A tyrosine on one of the target's helices, with a glutamate next to it, was the landmark of a site unusually rich in aromatic side chains. The target was a putative host cell surface-exposed lipoprotein from Actinomycetes, containing an Ltp-like helix-turn-helix region, and the binder was a 120-residue nanobody.

Target sequence: MADPSVQLTGVVTSIEEHSEPNVHALSGPMVPLEPALTASQRNAVRTAKGYLDYTAFSRQGLIQQLAYEGFSTADATFAVDSITVDWNAQAAKAAKAYLDYSGFSRSGLIGQLEYEGYTPAQAAYGATAAGL

Starting nanobody: EVQLLESGGGEVQPGGSLRLSCAASGFIFSIFQMSWYRQAPGKQREWVSVIKLLGKTKYAESVKGRFTISRDNAKNTLYLQMSSLRAEDTAVYYCAKARKRFGSGDVDYWGQGTLVTVKP

Co-folded model of the target and the binder:
């Protein structure tokens, strides 16, 4: 019955429309070079940035978190990939947070980071950067 | 080691209120989503509510509007404010920590539980 993994029905209600300006009345070429972002894509980007400001994520973890918020996988993937992120730095932040908790060996820390979606290289980088 | 220690259970009349607390230790509380579950006698443990990293909450339909989950990251404490209690809310209530810091996933650790009894 209860499933804590699926509860996001209110994502639409939190959408803020602040990126509207005029995209019309342009005197340039007839063919647009880039399509405008949808409201869903803009909200996904905003949500992704909010999560990154709060704590470290892996790329896959952030995509999964946005899907958990109710964004389609396509919109979540687009949003995360549209943000410039140093995923090694994210792994280092996560590793340091885990070591503040303590009780991790290097292999245990790498395993936990991989479980959270960091690649093996990112997890190894993070453990080393955190002093292991 | 992770510890989750629930308190605040007890007996209450229908329509009454209780506030459950869960003192957490052994992990960085503020970066994990936290949940409440409950188990009535003879039934499976069921999810009650979750509070996410950015403070959004979700509730099982059976408790929506009556229960409020909250957290105090400075005190490493999770709360469940229960109001308008009914006989069917009688259960042992469990604090739960997910293994992952994000998304849905397996419960990593359970508390020992605190009993709530709503007398008919």
């Amino acid at each position: 019955m209860a499933d804590p993994s699926v509860q996001l029905t209110g994502v639409v209600t939190s959408i803020e429309e602040h990126s509207e300006p005029n995209v019309h009345a342009l005197s340039g070429p007839m063919v647009p070079l880039e399509p405008a972002l949808t409201a869903s894509q803009r909200n996904a980007v905003r949500t992704a940035k909010g999560y990154l400001d709060y704590t470290a994520f892996s790329r896959q973890g952030l995509i999964q978190q946005l899907a958990y918020e109710g964004f389609s996988t396509a919109d979540a993937t687009f949003a995360v990939d549209s943000i410039t992120v140093d995923w090694n730095a994210q792994a280092a932040k996560a590793a340091k947070a885990y070591l503040d908790y303590s009780g991790f060996s290097r292999s245990g820390l790498i395993g936990q980071l991989e479980y959270e979606g960091y690649t093996p290289a990112q997890a190894a980088y993070g453990a080393t950067a955190a002093g292991l | 080691e992770v510890q989750l220690l629930e308190s605040g259970g007890g007996e209450v009349q229908p329509g009454g209120s209780l506030r459950l607390s869960c003192a957490a230790s052994g992990f960085i509380f503020s970066i994990f989503q936290m949940s409440w579950y409950r188990q009535a006698p003879g039934k499976q443990r069921e999810w009650v509510s979750v509070i996410k990293l950015l403070g959004k909450t979700k509730y099982a339909e059976s408790v929506k509007g009556r229960f409020t989950i909250s957290r105090d990251n400075a005190k490493n404490t999770l709360y469940l404010q229960m109001s308008s209690l009914r006989a069917e809310d009688t259960a042992v209530y469990y604090c739960a920590k997910a293994r992952k810091r994000f998304g849905s996933g397996d419960v990593d650790y359970w508390g020992q539980g605190t009993l709530v009894t709503v007398k008919p």

All structures and outcomes here were computed, and none was checked by experiment. Numbering runs sequentially along each chain and follows no antibody scheme.

At the start, that tyrosine, target Tyr68, lay against binder Gln33, Lys52 and Ser104. In CDR2, Lys52 and Lys56 formed salt bridges with target Glu69, while Leu53 and Leu54 covered target Tyr51 and Tyr54. In CDR3, Arg101 paired with target Glu116, and Phe102 rested against target Phe57.

## Candidate 1: Phe27→Met/Lys56→Phe/Arg101→Glu

With Phe27→Met/Lys56→Phe/Arg101→Glu, computed binding went down sharply. No reliable pose emerged. The substitutions removed the positive charges that had paired with target Glu69 and Glu116, and put an acid where it would face Glu116. Repulsion was a plausible cause, though the three changes could not be separated.

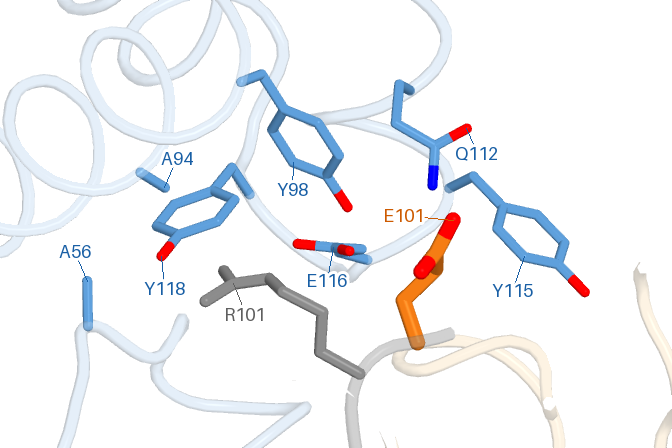
Arg101→Glu, overlaid on the earlier pose near target Tyr98 and Glu116, with the old side chain gray, the new one orange and target residues blue. These views use one predicted model apiece and draw its polar contacts as dashes; the text follows the consensus of the predictions, so the two can differ.

## Candidate 2: Leu53→Ala

Leu53→Ala made the nanobody far less likely to bind, by the model. The leucine had leaned on target Tyr51 and Tyr54, and without it the binder could not be placed with confidence. A methyl group was presumably too small to cover those rings.

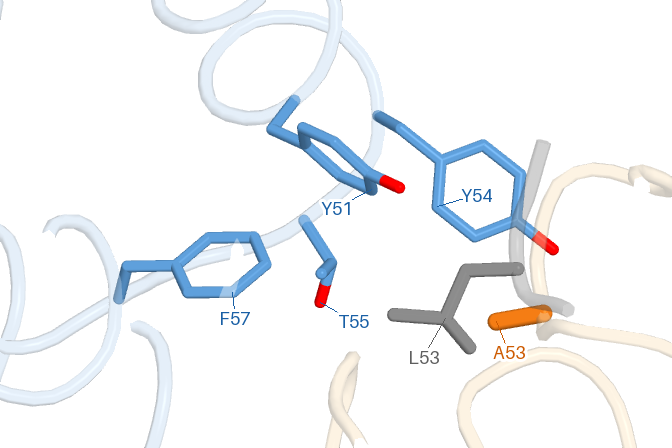
Leu53→Ala, overlaid on the earlier pose beside target Tyr51 and Tyr54.

## Candidate 3: Lys52→Arg/Ala98→Pro/Ser104→Gly

Predicted affinity was higher with Lys52→Arg/Ala98→Pro/Ser104→Gly, which became the baseline. Arg52 kept the salt bridge to target Glu69 and added a hydrogen bond to the Tyr68 backbone, as a guanidinium group is well equipped to do. Binder Pro98 made no lasting target contact, and Gly104 only grazed Tyr68. Either might have helped by reshaping CDR3, so the gain belonged to the set.

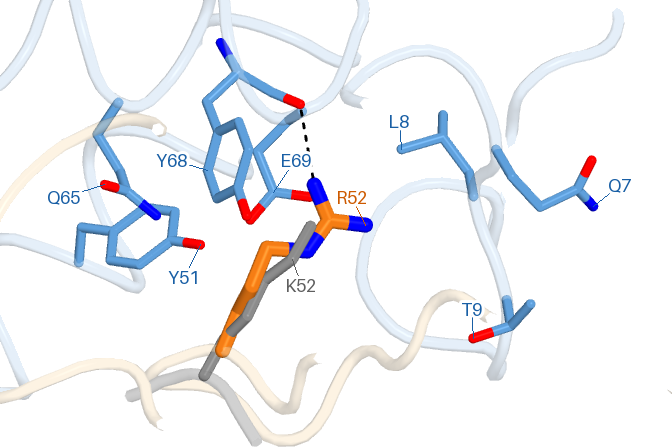
Lys52→Arg beside target Tyr68 and Glu69.

## Candidate 4: Ile28→Lys/Arg101→Asn

Ile28→Lys/Arg101→Asn improved predicted binding, and both were carried forward. Ile28 had touched target Ala97, Tyr98 and Tyr101, whereas the lysine kept only Tyr101. Binder Asn101 gave up the salt bridge to target Glu116 and the hydrogen bond to the Ala56 backbone. These sparser contacts did not explain the gain.

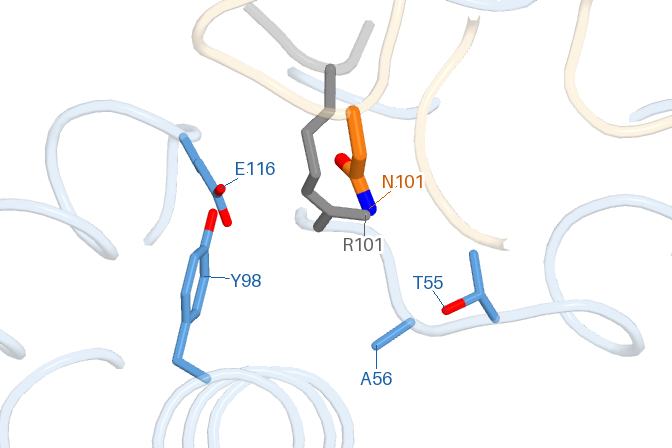
Arg101→Asn among target Thr55, Ala56, Tyr98 and Glu116.

## Candidate 5: Asn101→Arg

The reversal Asn101→Arg left predicted binding essentially unchanged, so the baseline kept asparagine. Arginine recovered its links to target Ala56 and Glu116 and hydrogen-bonded to Thr55 and Tyr118, but binder Phe102 lost its packing against target Gln64 and Gln65, perhaps offsetting them. Since this candidate differed from candidate 3 only by Lys28, the preceding gain appeared to come from the lysine.

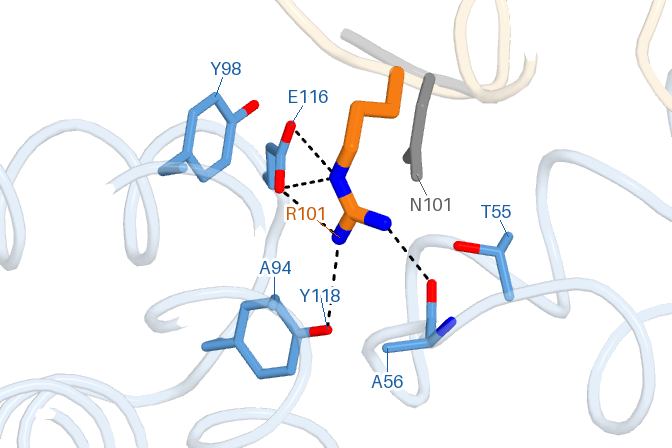
Asn101→Arg with target Thr55, Ala56, Glu116 and Tyr118.

## Candidate 6: Gln33→His

Predicted binding was weaker after Gln33→His. Like glutamine, histidine hydrogen-bonded to target Gln65 and lay against Tyr68, so the local contacts offered no clear reason. Glutamine stayed.

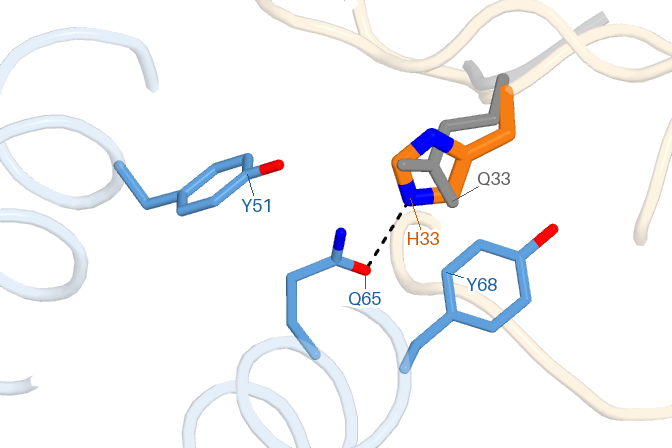
Gln33→His next to target Gln65 and Tyr68.

## Candidate 7: Asn101→Asp

Asn101→Asp greatly reduced predicted binding and was dropped. The asparagine had only brushed target Thr55, Ala56, Phe57 and Glu116, yet an acid of nearly the same shape left no dependable pose. This pointed to repulsion from Glu116, as suspected in candidate 1.

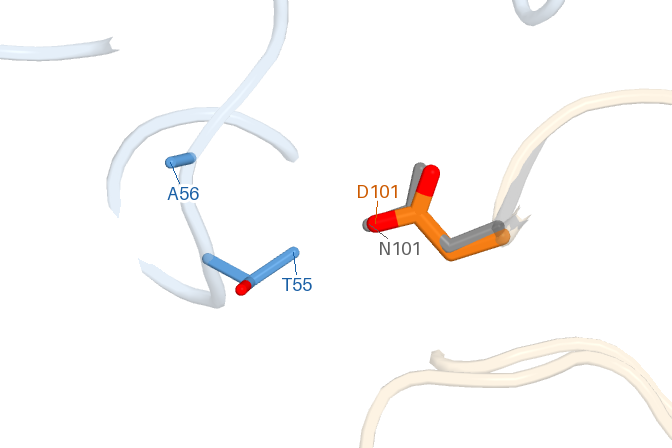
Asn101→Asp, overlaid on the earlier pose near target Thr55 and Ala56.

## Candidate 8: Lys28→Leu/Asn101→Gly

Computed binding went down with Lys28→Leu/Asn101→Gly, and neither was kept. Leu28 reached target Ala97 as well as Tyr101, while binder Gly101 made only glancing contact with target Gln65 and Glu116. The pose shifted, and framework residues Tyr37 and Trp47 left the target's N-terminal stretch. The lost charge or a looser CDR3 could each have been responsible.

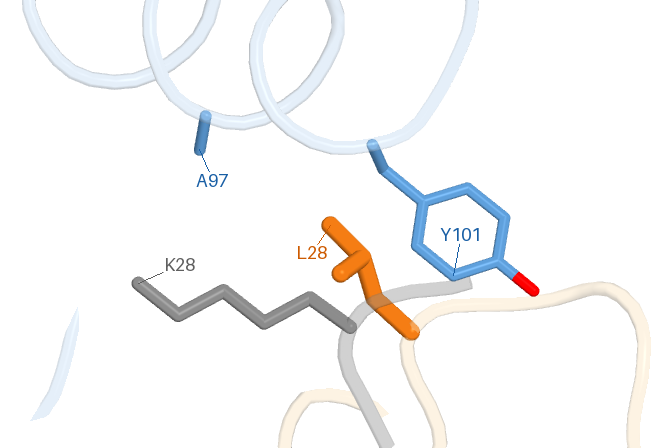
Lys28→Leu beside target Ala97 and Tyr101.

## Candidate 9: Phe27→Leu/Val50→Trp

Phe27→Leu/Val50→Trp gave much lower predicted affinity, and the baseline stood. Phe27 had skimmed target Tyr101, and Val50 had skimmed target Asp3 and Tyr68. Tryptophan may have been too bulky for the valine's place, but with paired substitutions and no trustworthy pose, that remained a guess.

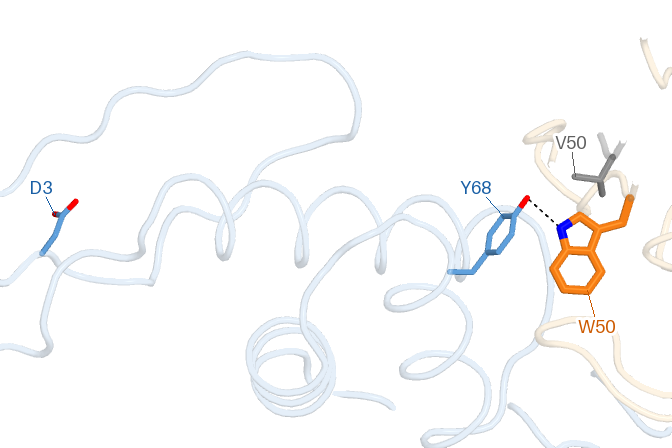
Val50→Trp near target Asp3 and Tyr68.

## Candidate 10: Lys28→Phe

Lys28→Phe weakened predicted binding. The ring added contact with target Ala97 while keeping Tyr101, much as isoleucine and leucine had. None of these hydrophobic residues had matched lysine, which stayed; the position seemed to prefer a flexible, charged side chain to extra packing.

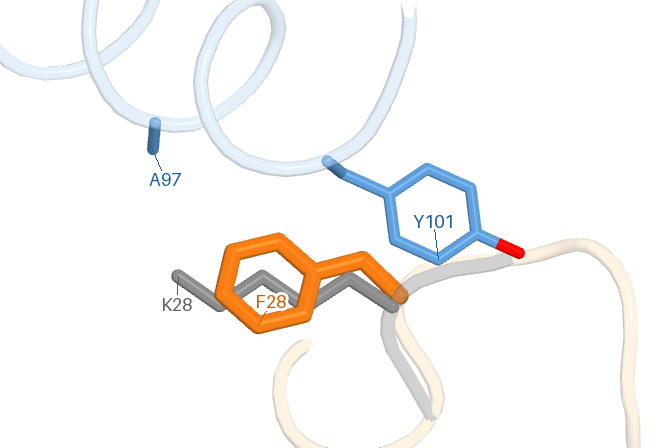
Lys28→Phe by target Ala97 and Tyr101, with the old binder overlaid on the new pose.

## Candidate 11: Arg52→Ser

By the model, Arg52→Ser was less likely to bind, so arginine remained. Serine hydrogen-bonded to target Tyr51, and binder Val50 and Lys56 gained contacts with target Tyr68. These apparently did not make up for losing the salt bridge to target Glu69 and the framework contacts with the target's N-terminus.

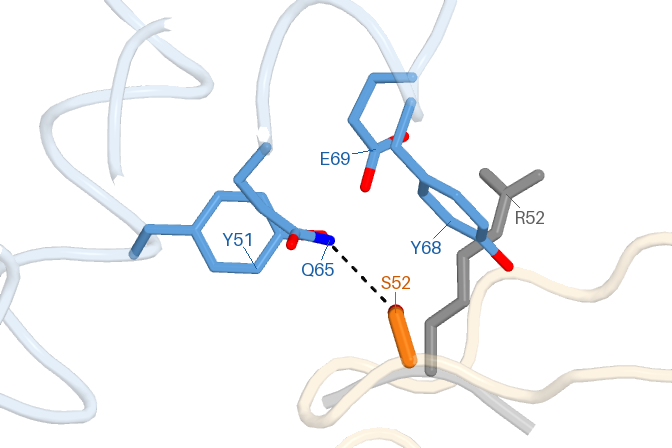
Arg52→Ser among target Tyr51, Tyr68 and Glu69.

## Candidate 12: Lys100→Ser

With Lys100→Ser, computed binding went up, giving a new baseline. The lysine had lain along target Tyr115, which serine scarcely reached. Next door, however, binder Asn101 gained a hydrogen bond to the target's Ala56 backbone and packing against Phe57. The smaller residue may have let the loop settle more favorably, although binder Gln33 and Phe102 lost their packing on target Tyr68 and Phe57, respectively.

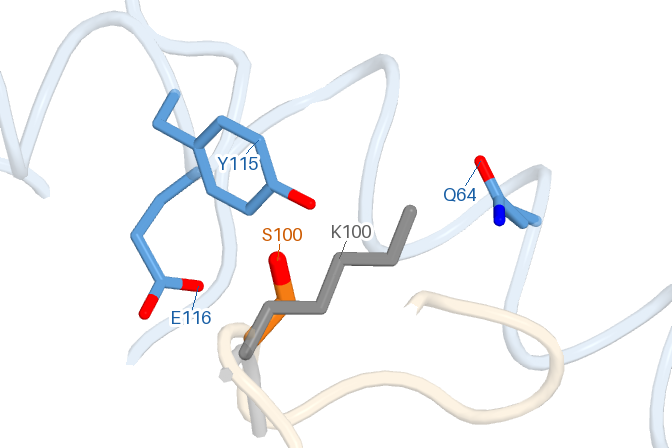
Lys100→Ser beside target Tyr115 and Glu116.

## Candidate 13: Gly104→Leu

Gly104→Leu lowered predicted affinity and was not retained. Glycine had sat lightly against target Gln64 and Tyr68, whereas leucine merely grazed target Val6. The binder shifted, and its Asp106 lost a hydrogen bond to target Tyr115, suggesting that this part of the loop accommodated bulk poorly.

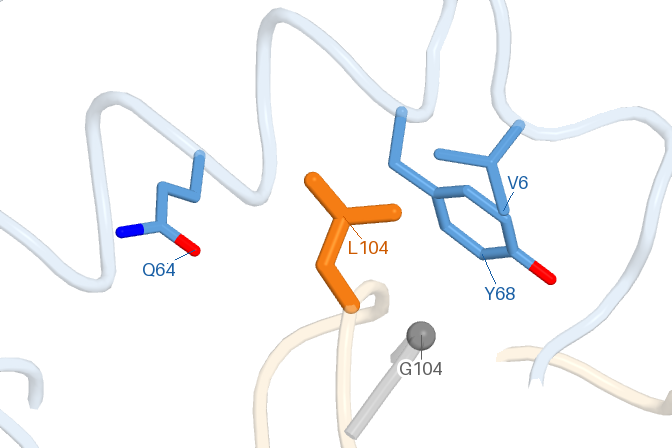
Gly104→Leu with target Val6, Gln64 and Tyr68.

## Candidate 14: Asn101→Arg

Asn101→Arg, now beside Ser100, made predicted binding stronger and entered the baseline. Arginine kept the asparagine's hydrogen bonds to target Ala56 and Glu116, and added a salt bridge to Glu116, packing against Tyr98 and a hydrogen bond to Tyr118. Binder Phe102 regained target Phe57, while Arg52 lost its salt bridge to target Glu69. The same substitution had been neutral beside Lys100, so its value evidently depended on its neighbor.

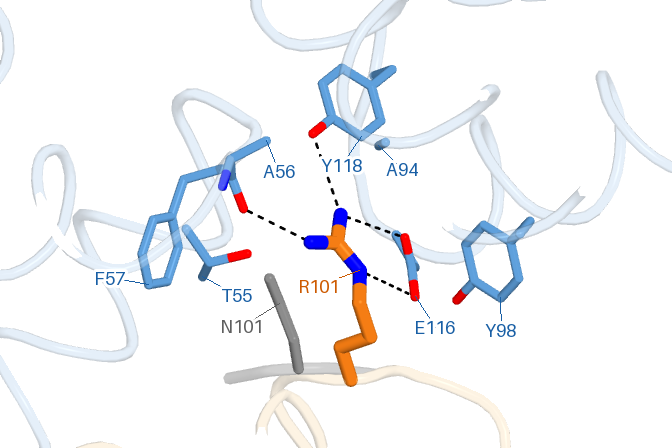
Asn101→Arg among target Ala56, Tyr98, Glu116 and Tyr118.

## Candidate 15: Arg52→Gly

Predicted binding improved with Arg52→Gly, which was carried forward. The arginine had by then only been resting on target Tyr68. Glycine hydrogen-bonded to that residue through its backbone, and binder Val50, Lys56 and Lys58 also engaged it. Serine had drawn in some of the same contacts yet fared worse than its own baseline. The difference may have been that arginine no longer had a salt bridge to lose, or that glycine allowed a closer backbone approach.

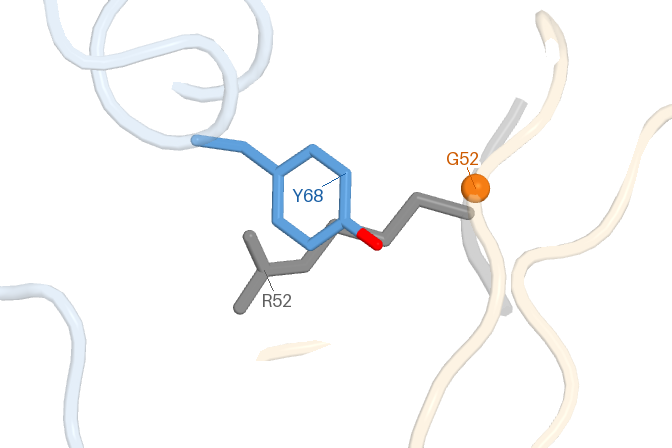
Arg52→Gly against target Tyr68.

## Candidate 16: Gly26→Ile/Phe102→Arg

Gly26→Ile/Phe102→Arg sent computed binding steeply down, leaving the baseline in place. Position 26 remained in only faint contact with target Tyr101. Phe102 had nestled among target Phe57, Gly61, Gln65 and Glu116, but arginine lay toward Gln64, Tyr115 and Gly117 instead, and binder Arg101 lost its hold on target Tyr98 and Tyr118. Removing the ring was the likelier cause, though it was not tested alone.

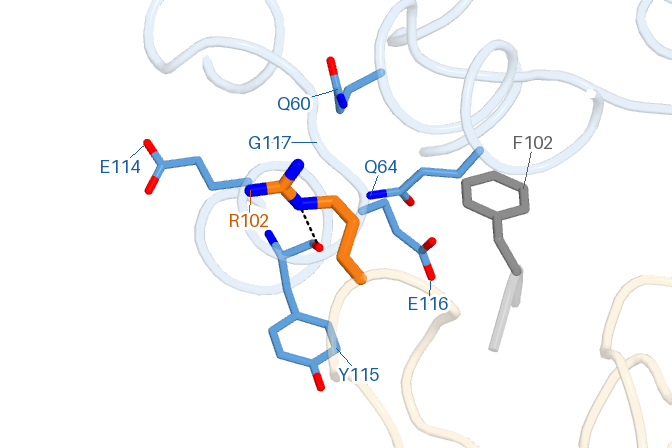
Phe102→Arg near target Gln64, Tyr115 and Glu116, with the old binder overlaid on the new pose.

## Candidate 17: Phe27→Asn/Gln33→Trp/Gly103→Thr

Predicted binding was far weaker with Phe27→Asn/Gln33→Trp/Gly103→Thr, and none was kept. Gln33 had lain against target Tyr68, the Gly103 backbone had hydrogen-bonded to target Gln64, and Phe27 had made little contact. Larger side chains at 33 and 103 might have crowded the interface, but there was no convincing pose from which to apportion blame.

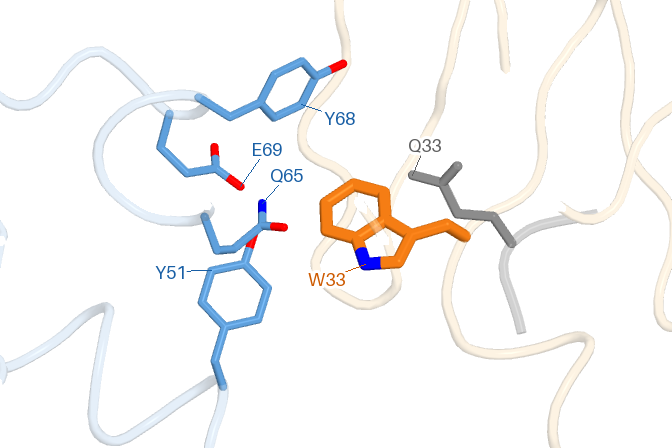
Gln33→Trp among target Tyr51, Gln65, Tyr68 and Glu69.

## The resulting design

The best design was candidate 15, which differed from the start by Ile28→Lys/Lys52→Gly/Ala98→Pro/Lys100→Ser/Ser104→Gly. Its predicted binding was far stronger than the starting nanobody's, and its interface was modelled with confidence.

Final nanobody: EVQLLESGGGEVQPGGSLRLSCAASGFKFSIFQMSWYRQAPGKQREWVSVIGLLGKTKYAESVKGRFTISRDNAKNTLYLQMSSLRAEDTAVYYCAKPRSRFGGGDVDYWGQGTLVTVKP

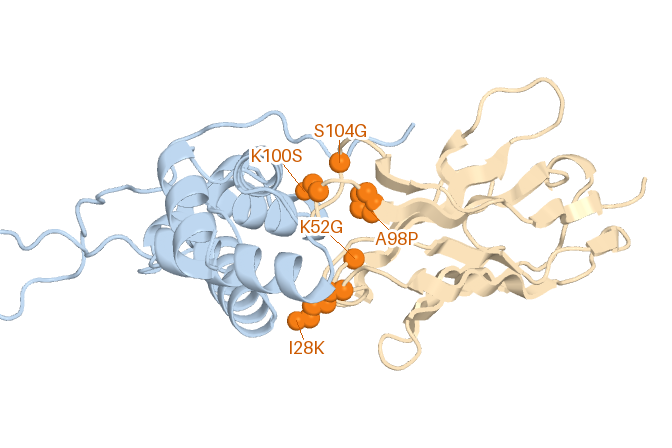
The whole final complex, with the target pale blue, the binder pale orange and side chains that differ from the start as orange spheres.

## What the predictions favored

In CDR3, the predictions favored arginine at 101, reaching target Ala56, Tyr98, Glu116 and Tyr118, with a small serine before it and an aromatic ring at 102 against target Phe57 and Gly61. In CDR2, they favored a substantial hydrophobic side chain at 53 against target Tyr54, alongside binder Leu54, which was never varied. Target Tyr68 was best enclosed by binder Gln33, Val50, Lys56 and Lys58 around a glycine at 52, at least once Ser100 and Arg101 were in place. At 28, lysine was preferred over hydrophobic residues beside target Tyr101.

The clearest things to avoid in the binder were an acid at 101 and trimming Leu53 to alanine, followed by bulk at 104 and histidine at 33. Tryptophan at 33 or 50 and arginine at 102 were also suspect, although each was seen only together with other substitutions.